User: The target is a zinc finger domain-containing protein from Streptomyces, possibly just one domain of it, and the binder is an antibody Fv.

Target: MTSRAQLRLPQIEMRCSWCQASPGDPCTNQRGNRARRTDTHTARRDLWVIATTACPDCQAPAGTGCSAANGLPLTGVHPQREKSAADEHARAVEESSRNVQGRAERPR

Starting Fv: VH: EVKLVESGGDLVKPGGSLKLSCAASGFTFSDYFMSWVRQTPDKRLEWVATIEDDGDDEYYPDSVKGRFTISRDNAKNTLYLQMSSLKSEDTAMYYCARSDPYQNKGMIYWGQGTTVTVSS VL: DIELTQSPSSLTVTAGEKVTMSCKSSQSLLDSVIKINLLTWYQQKPGQPPKLLIYWASRRYSGVPDRFTGSGSGRDFTLTISSVQAEDLAVYYCQNLYQLPRTFGAGTKLELK

Co-folded model of the target and the binder:
């Protein structure tokens, strides 16, 4: 399990619907000869964000894309939603580490 | 209001070249992937090209790869399609479309199209 | 390449009738991790460019009337119009958003008597 201090790009664990990068592999260009090492295609990240959490800004539920203030679909996700998904991932990673550790050390 | 206006469609001979333009307004052009989609006379739709928001990467189906080049000038809010080695099967209405930034919903905004006819 | 087979190629119906049309994919369009089907439906009225109706197989785009319903999963998808209106005269296309190339079906033409 990745510790809290070693947060990763969680969307990397899913396939990219744009470039077809396999789970665990970086996004690439069409030829496959240029890899993204520090980010992913927006398709990969934003689908993961949408599937993971509801939006605290526009109240779109998990599985539903964000809406802009004018009621039209947002072209991406609200920054607060992306942060919420990242925080949920980090907490889930930390809780998994704590549960494994807690089984061995949980007298409290 | 999002607006996309294509131009440059013409009648050309097989083997010829043509450059299409698409003027964009009503949105921050440099934030979006842009695409060309064509509709042949039998009304079939075919995705032709996509370019990333900063112009770093371009994507094509095999039917046009090596013959068509998509490009953009973000300072001029303009998308281009350079076509070469044109064939009769390239005859179509060519649409400029704004790809959704997720690349997973499709194309929400389309221009009215420009017609390319390849005929001897 | 993903092939999308639409059927029927055309339909003629009376206004107010229910219409169902099919889009079948040569491979699954379901992303198994996020459980979203990456299929889009477009409507193209005569003399107009295509207009996005439904994305992710079942999500209506803003402003699309609720008589339009997308359904299905995996390889088999359906667009249903519960009570056809005169303004629904169009060709309807499905599109694969699962991978490149972003292929389209051949379309279903809806005509009114």

Where is the site?

Advisor: It spans helical residues, mainly between Thr42 and Ala51, and loop residues including Arg15, Trp18, Arg36, His41 and Leu72 to Gly76. Numbering runs sequentially along each chain, not by an antibody scheme. Every structure and binding outcome here is a prediction, with no measured affinity behind it.

User: The starting Fv has no reliable placement on the target, so its residues have no known partners. What does VH Y102F + VL Y98I do, in CDR-H3 and CDR-L3?

Advisor: The modelled interaction gets weaker. Both replacements remove a hydroxyl, but this mutant's placement is also uncertain, so contacts offer no explanation.

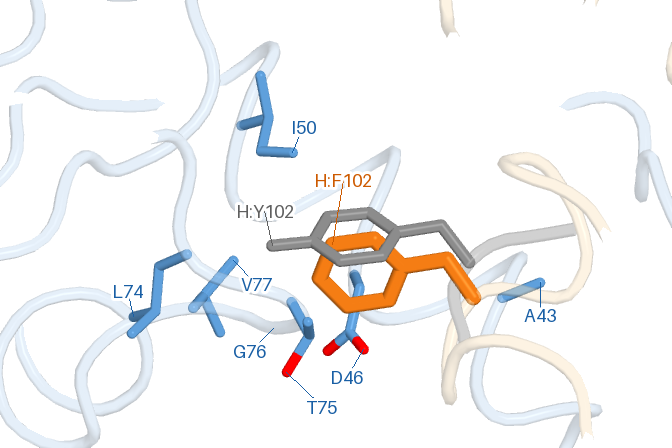
VH Y102F near target Ala43, Asp46 and Thr75, with the old side chain gray, the new one orange and target residues blue. Here and below, any dashes link polar atoms that lie close in one sampled model; some don't hold up in repeat predictions, and the text doesn't count them.

User: And VH Y32L + VL L97S, in CDR-H1 and CDR-L3, again without known partners?

Advisor: This mutant also has a weaker modelled interaction than the start. It finds no settled position, and the two replacements cannot be judged separately.

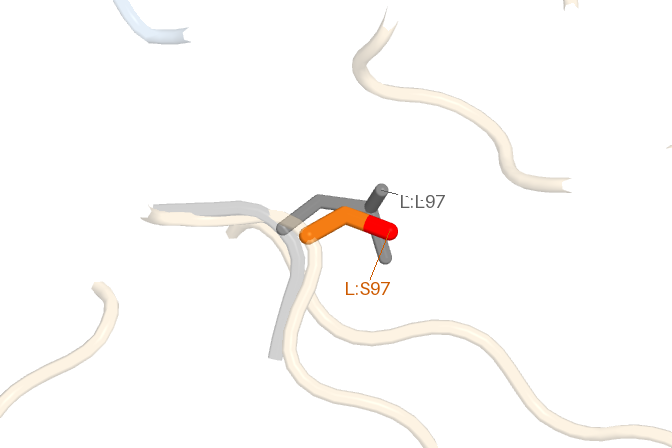
VL L97S, with no target residue near enough to draw.

User: What about VH D57N + VL L38K, which removes a negative charge from CDR-H2 and adds a positive one to CDR-L1?

Advisor: Predicted binding weakens. Neither parent nor mutant docks convincingly, so the cause is unclear.

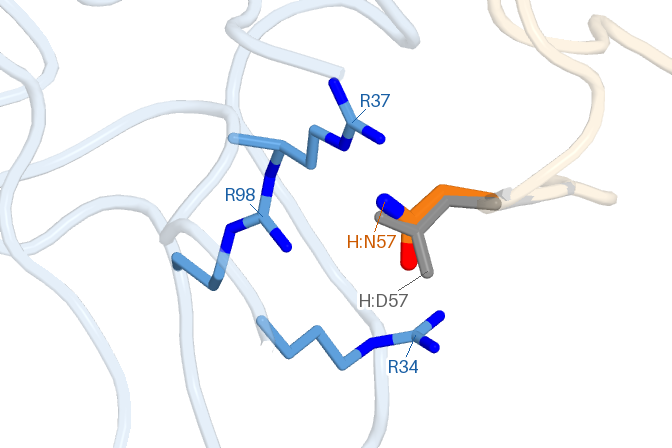
VH D57N near target Arg34, Arg37 and Arg98, with the old binder laid onto the new pose.

User: VH Q103K puts a positive charge in CDR-H3, where the glutamine has no established contact. How does it fare?

Advisor: The modelled interaction gets weaker, with no dependable pose to show why. The starting Fv remains the parent.

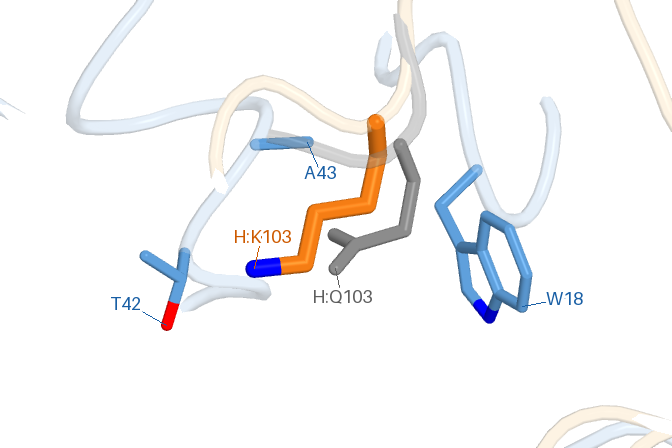
VH Q103K near target Trp18, Thr42 and Ala43.

User: What happens with VL V33M, in CDR-L1? The valine has no assignable partner either.

Advisor: Here the modelled interaction gets stronger, and the mutant becomes the parent. The Fv now takes a credible position, with VL Met33 against target Met14. The longer, flexible side chain probably reaches a hydrophobic surface that valine cannot.

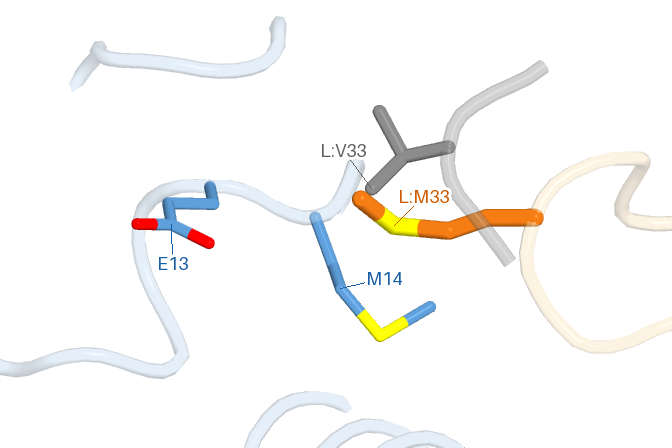
VL V33M beside target Glu13 and Met14.

User: In this parent, VH Asp57 touches target Asn29 and forms a salt bridge with Arg34. VL Arg102, in CDR-L3, hydrogen-bonds to the target's Ser17 backbone and lies against its Trp18. What does VH D57N + VL R102H do?

Advisor: It makes the modelled interaction much weaker, and the pose becomes unreliable. Asparagine cannot form the salt bridge, and histidine has less reach than arginine. Either loss could be responsible.

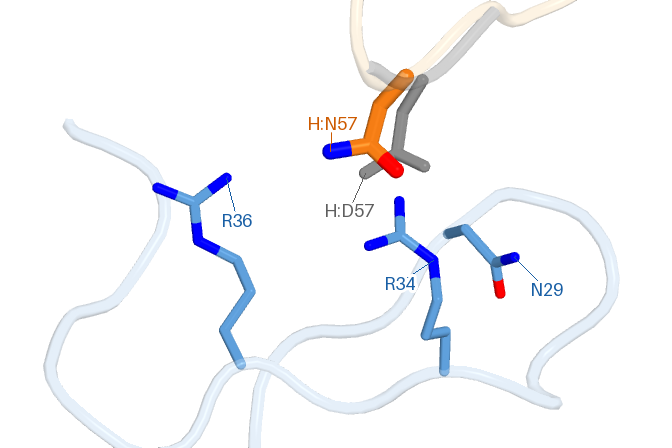
VH D57N near target Asn29, Arg34 and Arg36, with the mutant laid onto the parent's pose.

User: VH Tyr102 rests against target Thr42, Asp46, Thr75 and Gly76, and shares a backbone hydrogen bond with Ala43. What about VH Y102H?

Advisor: The modelled interaction gets much stronger, making this the new parent. VH His102 still fits against target Thr42, Thr75 and Gly76, and now hydrogen-bonds to Asp46. Its smaller ring probably places a donor where that carboxylate can use it. Elsewhere, some contacts go while VH Gln103 meets target Ile50 and VL Trp56 meets target Leu47.

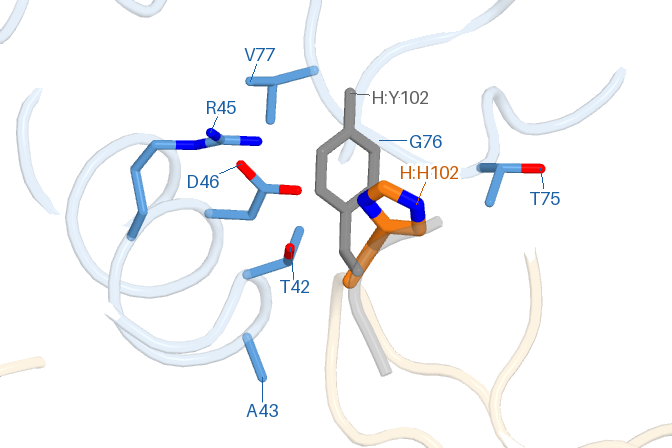
VH Y102H among target Thr42, Ala43, Asp46, Thr75 and Gly76.

User: VL Ile34, in CDR-L1, contacts target Met14, Leu47 and Ala51. How does VL I34T compare?

Advisor: Predicted binding is far weaker. Threonine keeps target Leu47 and Ala51 but loses Met14, and contacts shift along CDR-H3. A smaller, polar side chain likely suits this hydrophobic patch poorly.

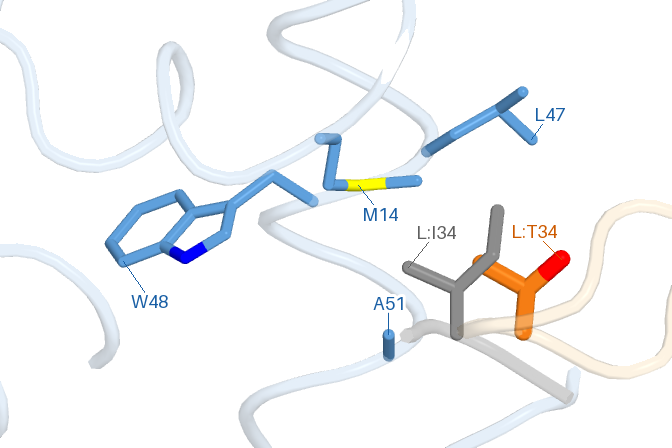
VL I34T facing target Met14, Leu47, Trp48 and Ala51.

User: VH Tyr59, in CDR-H2, leans on target Gln30 and hydrogen-bonds to His41. What follows from VH Y59R?

Advisor: A much weaker modelled interaction, with no trustworthy pose. Losing the aromatic ring may be the problem, as may adding positive charge to a face that already carries target Arg34 and Arg36.

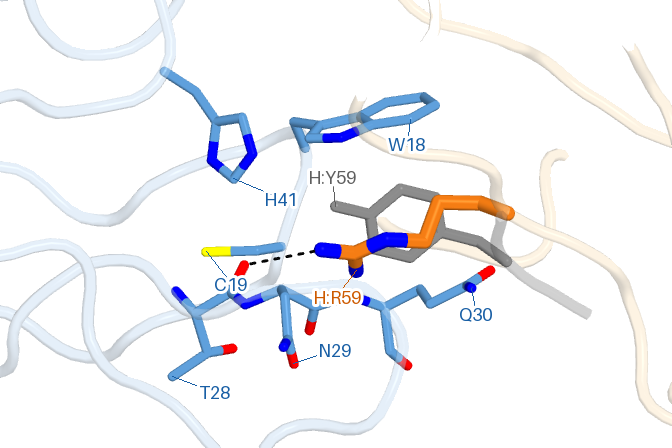
VH Y59R near target Trp18, Asn29, Gln30 and His41.

User: VH Glu52, also in CDR-H2, makes a salt bridge with target Arg36 and a hydrogen bond to His41. VL Arg102 bonds to the target's Ser17 backbone. What about VH E52D + VL R102I?

Advisor: The modelled interaction weakens sharply, and the Fv's placement is again uncertain. Aspartate keeps the charge but may fall short, while isoleucine's side chain cannot hydrogen-bond. Their separate effects are unknown.

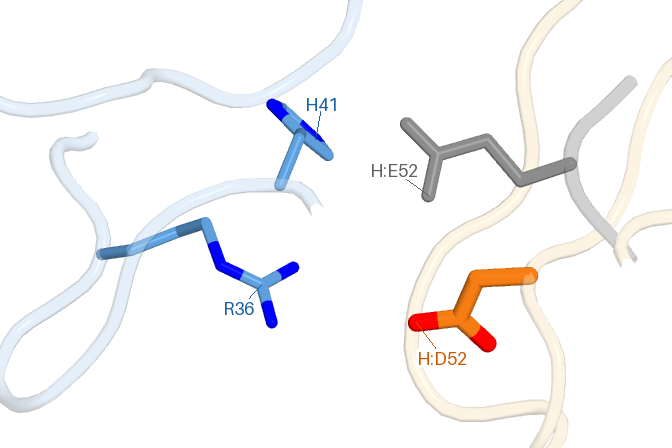
VH E52D near target Arg36 and His41.

User: VH Phe33, in CDR-H1, sits against target Trp18. What does VH F33S do?

Advisor: The modelled interaction gets weaker. Serine still touches target Trp18 and new contacts appear elsewhere, so the contacts alone do not explain it. Perhaps serine covers less of the indole than a phenyl ring does.

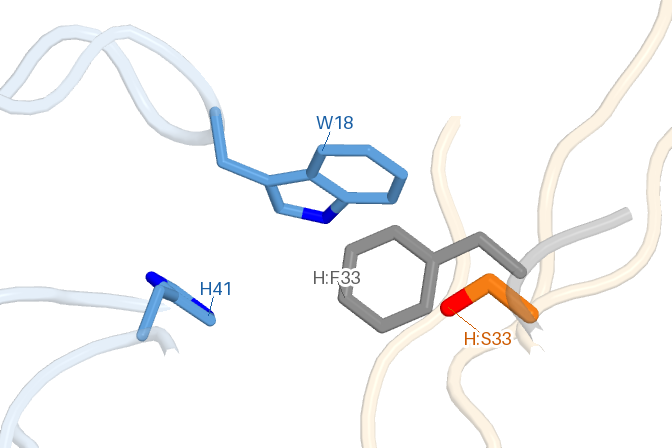
VH F33S beside target Trp18 and His41.

User: VH Lys105, in CDR-H3, has no lasting contact, and VL Asp31, in CDR-L1, only grazes target Met14 and Arg15. How does VH K105W + VL D31E fare?

Advisor: It strengthens the modelled interaction and is carried forward. VH Trp105 lies along target Pro73, Leu74 and Thr75, and VL Glu31 forms a salt bridge with target Arg15. VL Ile34 also trades target Met14 for Ile50. A broad ring plausibly suits that loop, and a longer acid reaches the arginine, but neither replacement can be credited alone.

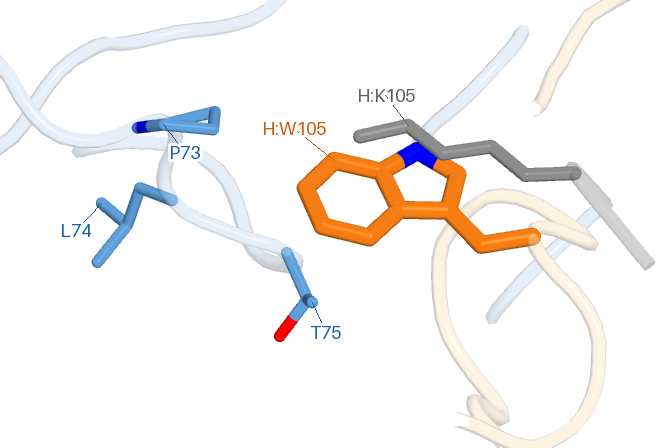
VH K105W alongside target Pro73, Leu74 and Thr75.

User: In this parent, VH Tyr59 hydrogen-bonds to target Trp18 and His41 and presses against Trp18 and Gln30. What about VH Y59W?

Advisor: The modelled interaction is essentially unchanged, so the parent stays. Tryptophan loses the hydrogen bonds but spreads over target Trp18, Cys19, Asn29, Gln30 and His41. Wider packing may compensate, which, given the arginine result, suggests this position favors an aromatic ring.

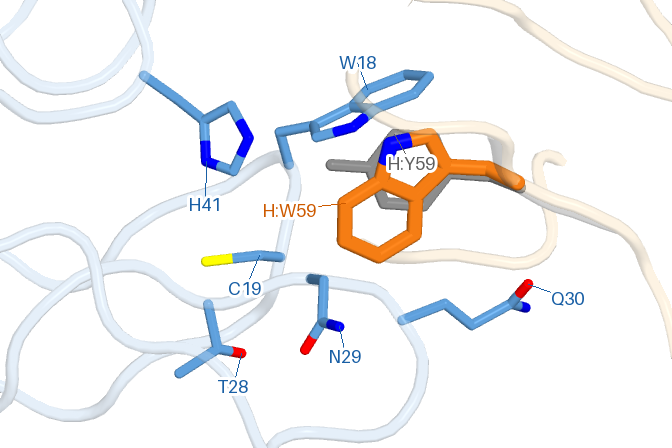
VH Y59W among target Trp18, Cys19, Asn29, Gln30 and His41.

User: VH Asn104, in CDR-H3, hydrogen-bonds to target Ser17. VL Leu100, in CDR-L3, contacts target Trp18 and bonds through its backbone to Gln20. What does VH N104L + VL L100T give?

Advisor: The modelled interaction gets far weaker. VH Leu104 touches target Leu47 instead of Ser17. VL Thr100 keeps the bond to target Gln20 but swaps packing on Trp18 for a hydrogen bond to its backbone. Either change could remove a well-matched contact, and neighboring VH Gln103 loses some of its hold too.

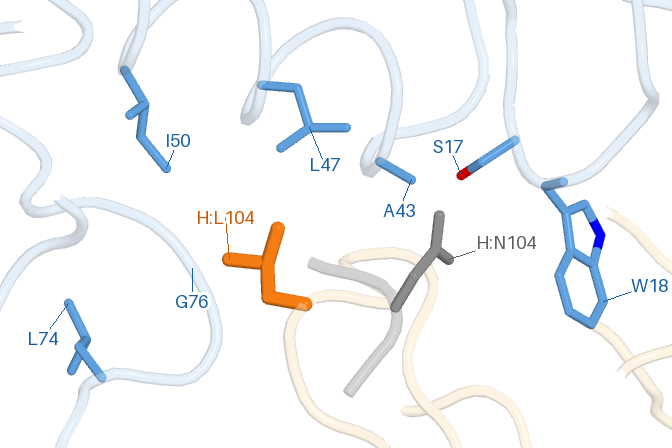
VH N104L near target Ser17, Trp18 and Leu47.

User: And VH E52G + VH H102L? Glu52 engages target Arg36 and His41, while His102 bonds to target Asp46 and touches Thr42, Thr75 and Gly76.

Advisor: Much weaker predicted binding results. VH Gly52 makes no stable contact, VH Leu102 keeps only target Thr75, and VH Asp57 loses its salt bridge to target Arg34. The missing polar bonds are a likely cause, though the pair obscures which position matters more.

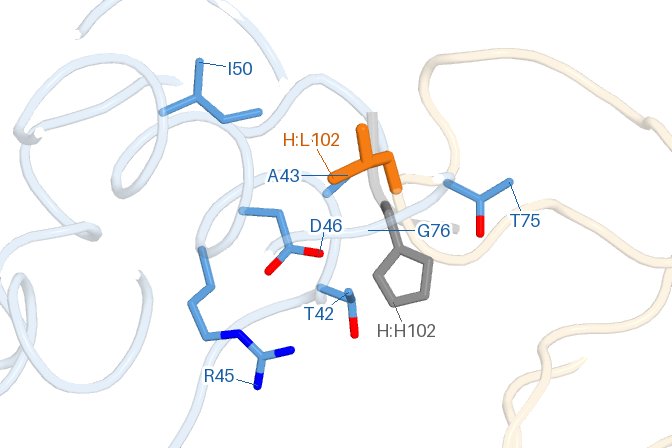
VH H102L among target Thr42, Asp46, Thr75 and Gly76.

User: Which design is best overall?

Advisor: The one carrying VL V33M + VH Y102H + VH K105W + VL D31E. Its modelled interaction is much stronger than the start's, though the interface is predicted with only moderate confidence.

Final Fv: VH: EVKLVESGGDLVKPGGSLKLSCAASGFTFSDYFMSWVRQTPDKRLEWVATIEDDGDDEYYPDSVKGRFTISRDNAKNTLYLQMSSLKSEDTAMYYCARSDPHQNWGMIYWGQGTTVTVSS VL: DIELTQSPSSLTVTAGEKVTMSCKSSQSLLESMIKINLLTWYQQKPGQPPKLLIYWASRRYSGVPDRFTGSGSGRDFTLTISSVQAEDLAVYYCQNLYQLPRTFGAGTKLELK

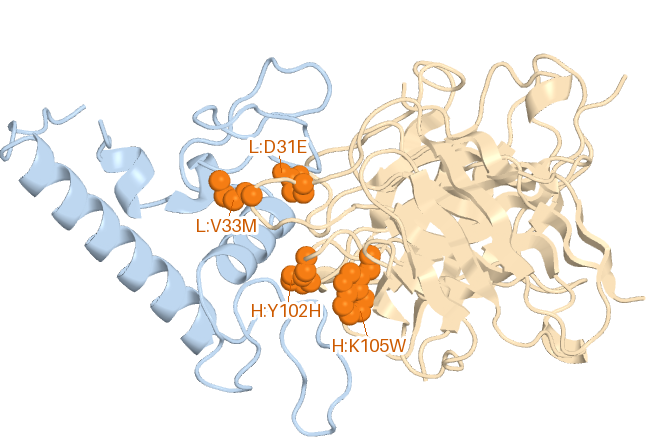
The whole final complex, with the target pale blue, the binder pale orange and side chains that differ from the start as orange spheres.

User: What does this target want from a binder?

Advisor: The predictions favor histidine at VH 102 to bond with target Asp46, methionine at VL 33 against target Met14, and hydrophobic isoleucine at VL 34 against the target's helix. They also favor aromatic rings near target Trp18: phenylalanine at VH 33, and tyrosine or tryptophan at VH 59.

Other preferences rest on paired replacements and are less certain. VH Glu52, VH Asp57 and VL Glu31 meet the target's arginines, and VH Trp105 covers its Pro73 to Thr75 loop. VH Asn104, VL Leu100 and VL Arg102 hold target Ser17 and Trp18.

The predictions argue against shortening or neutralizing those acids, putting arginine at VH 59, or placing small polar side chains at VH 33 and VL 34.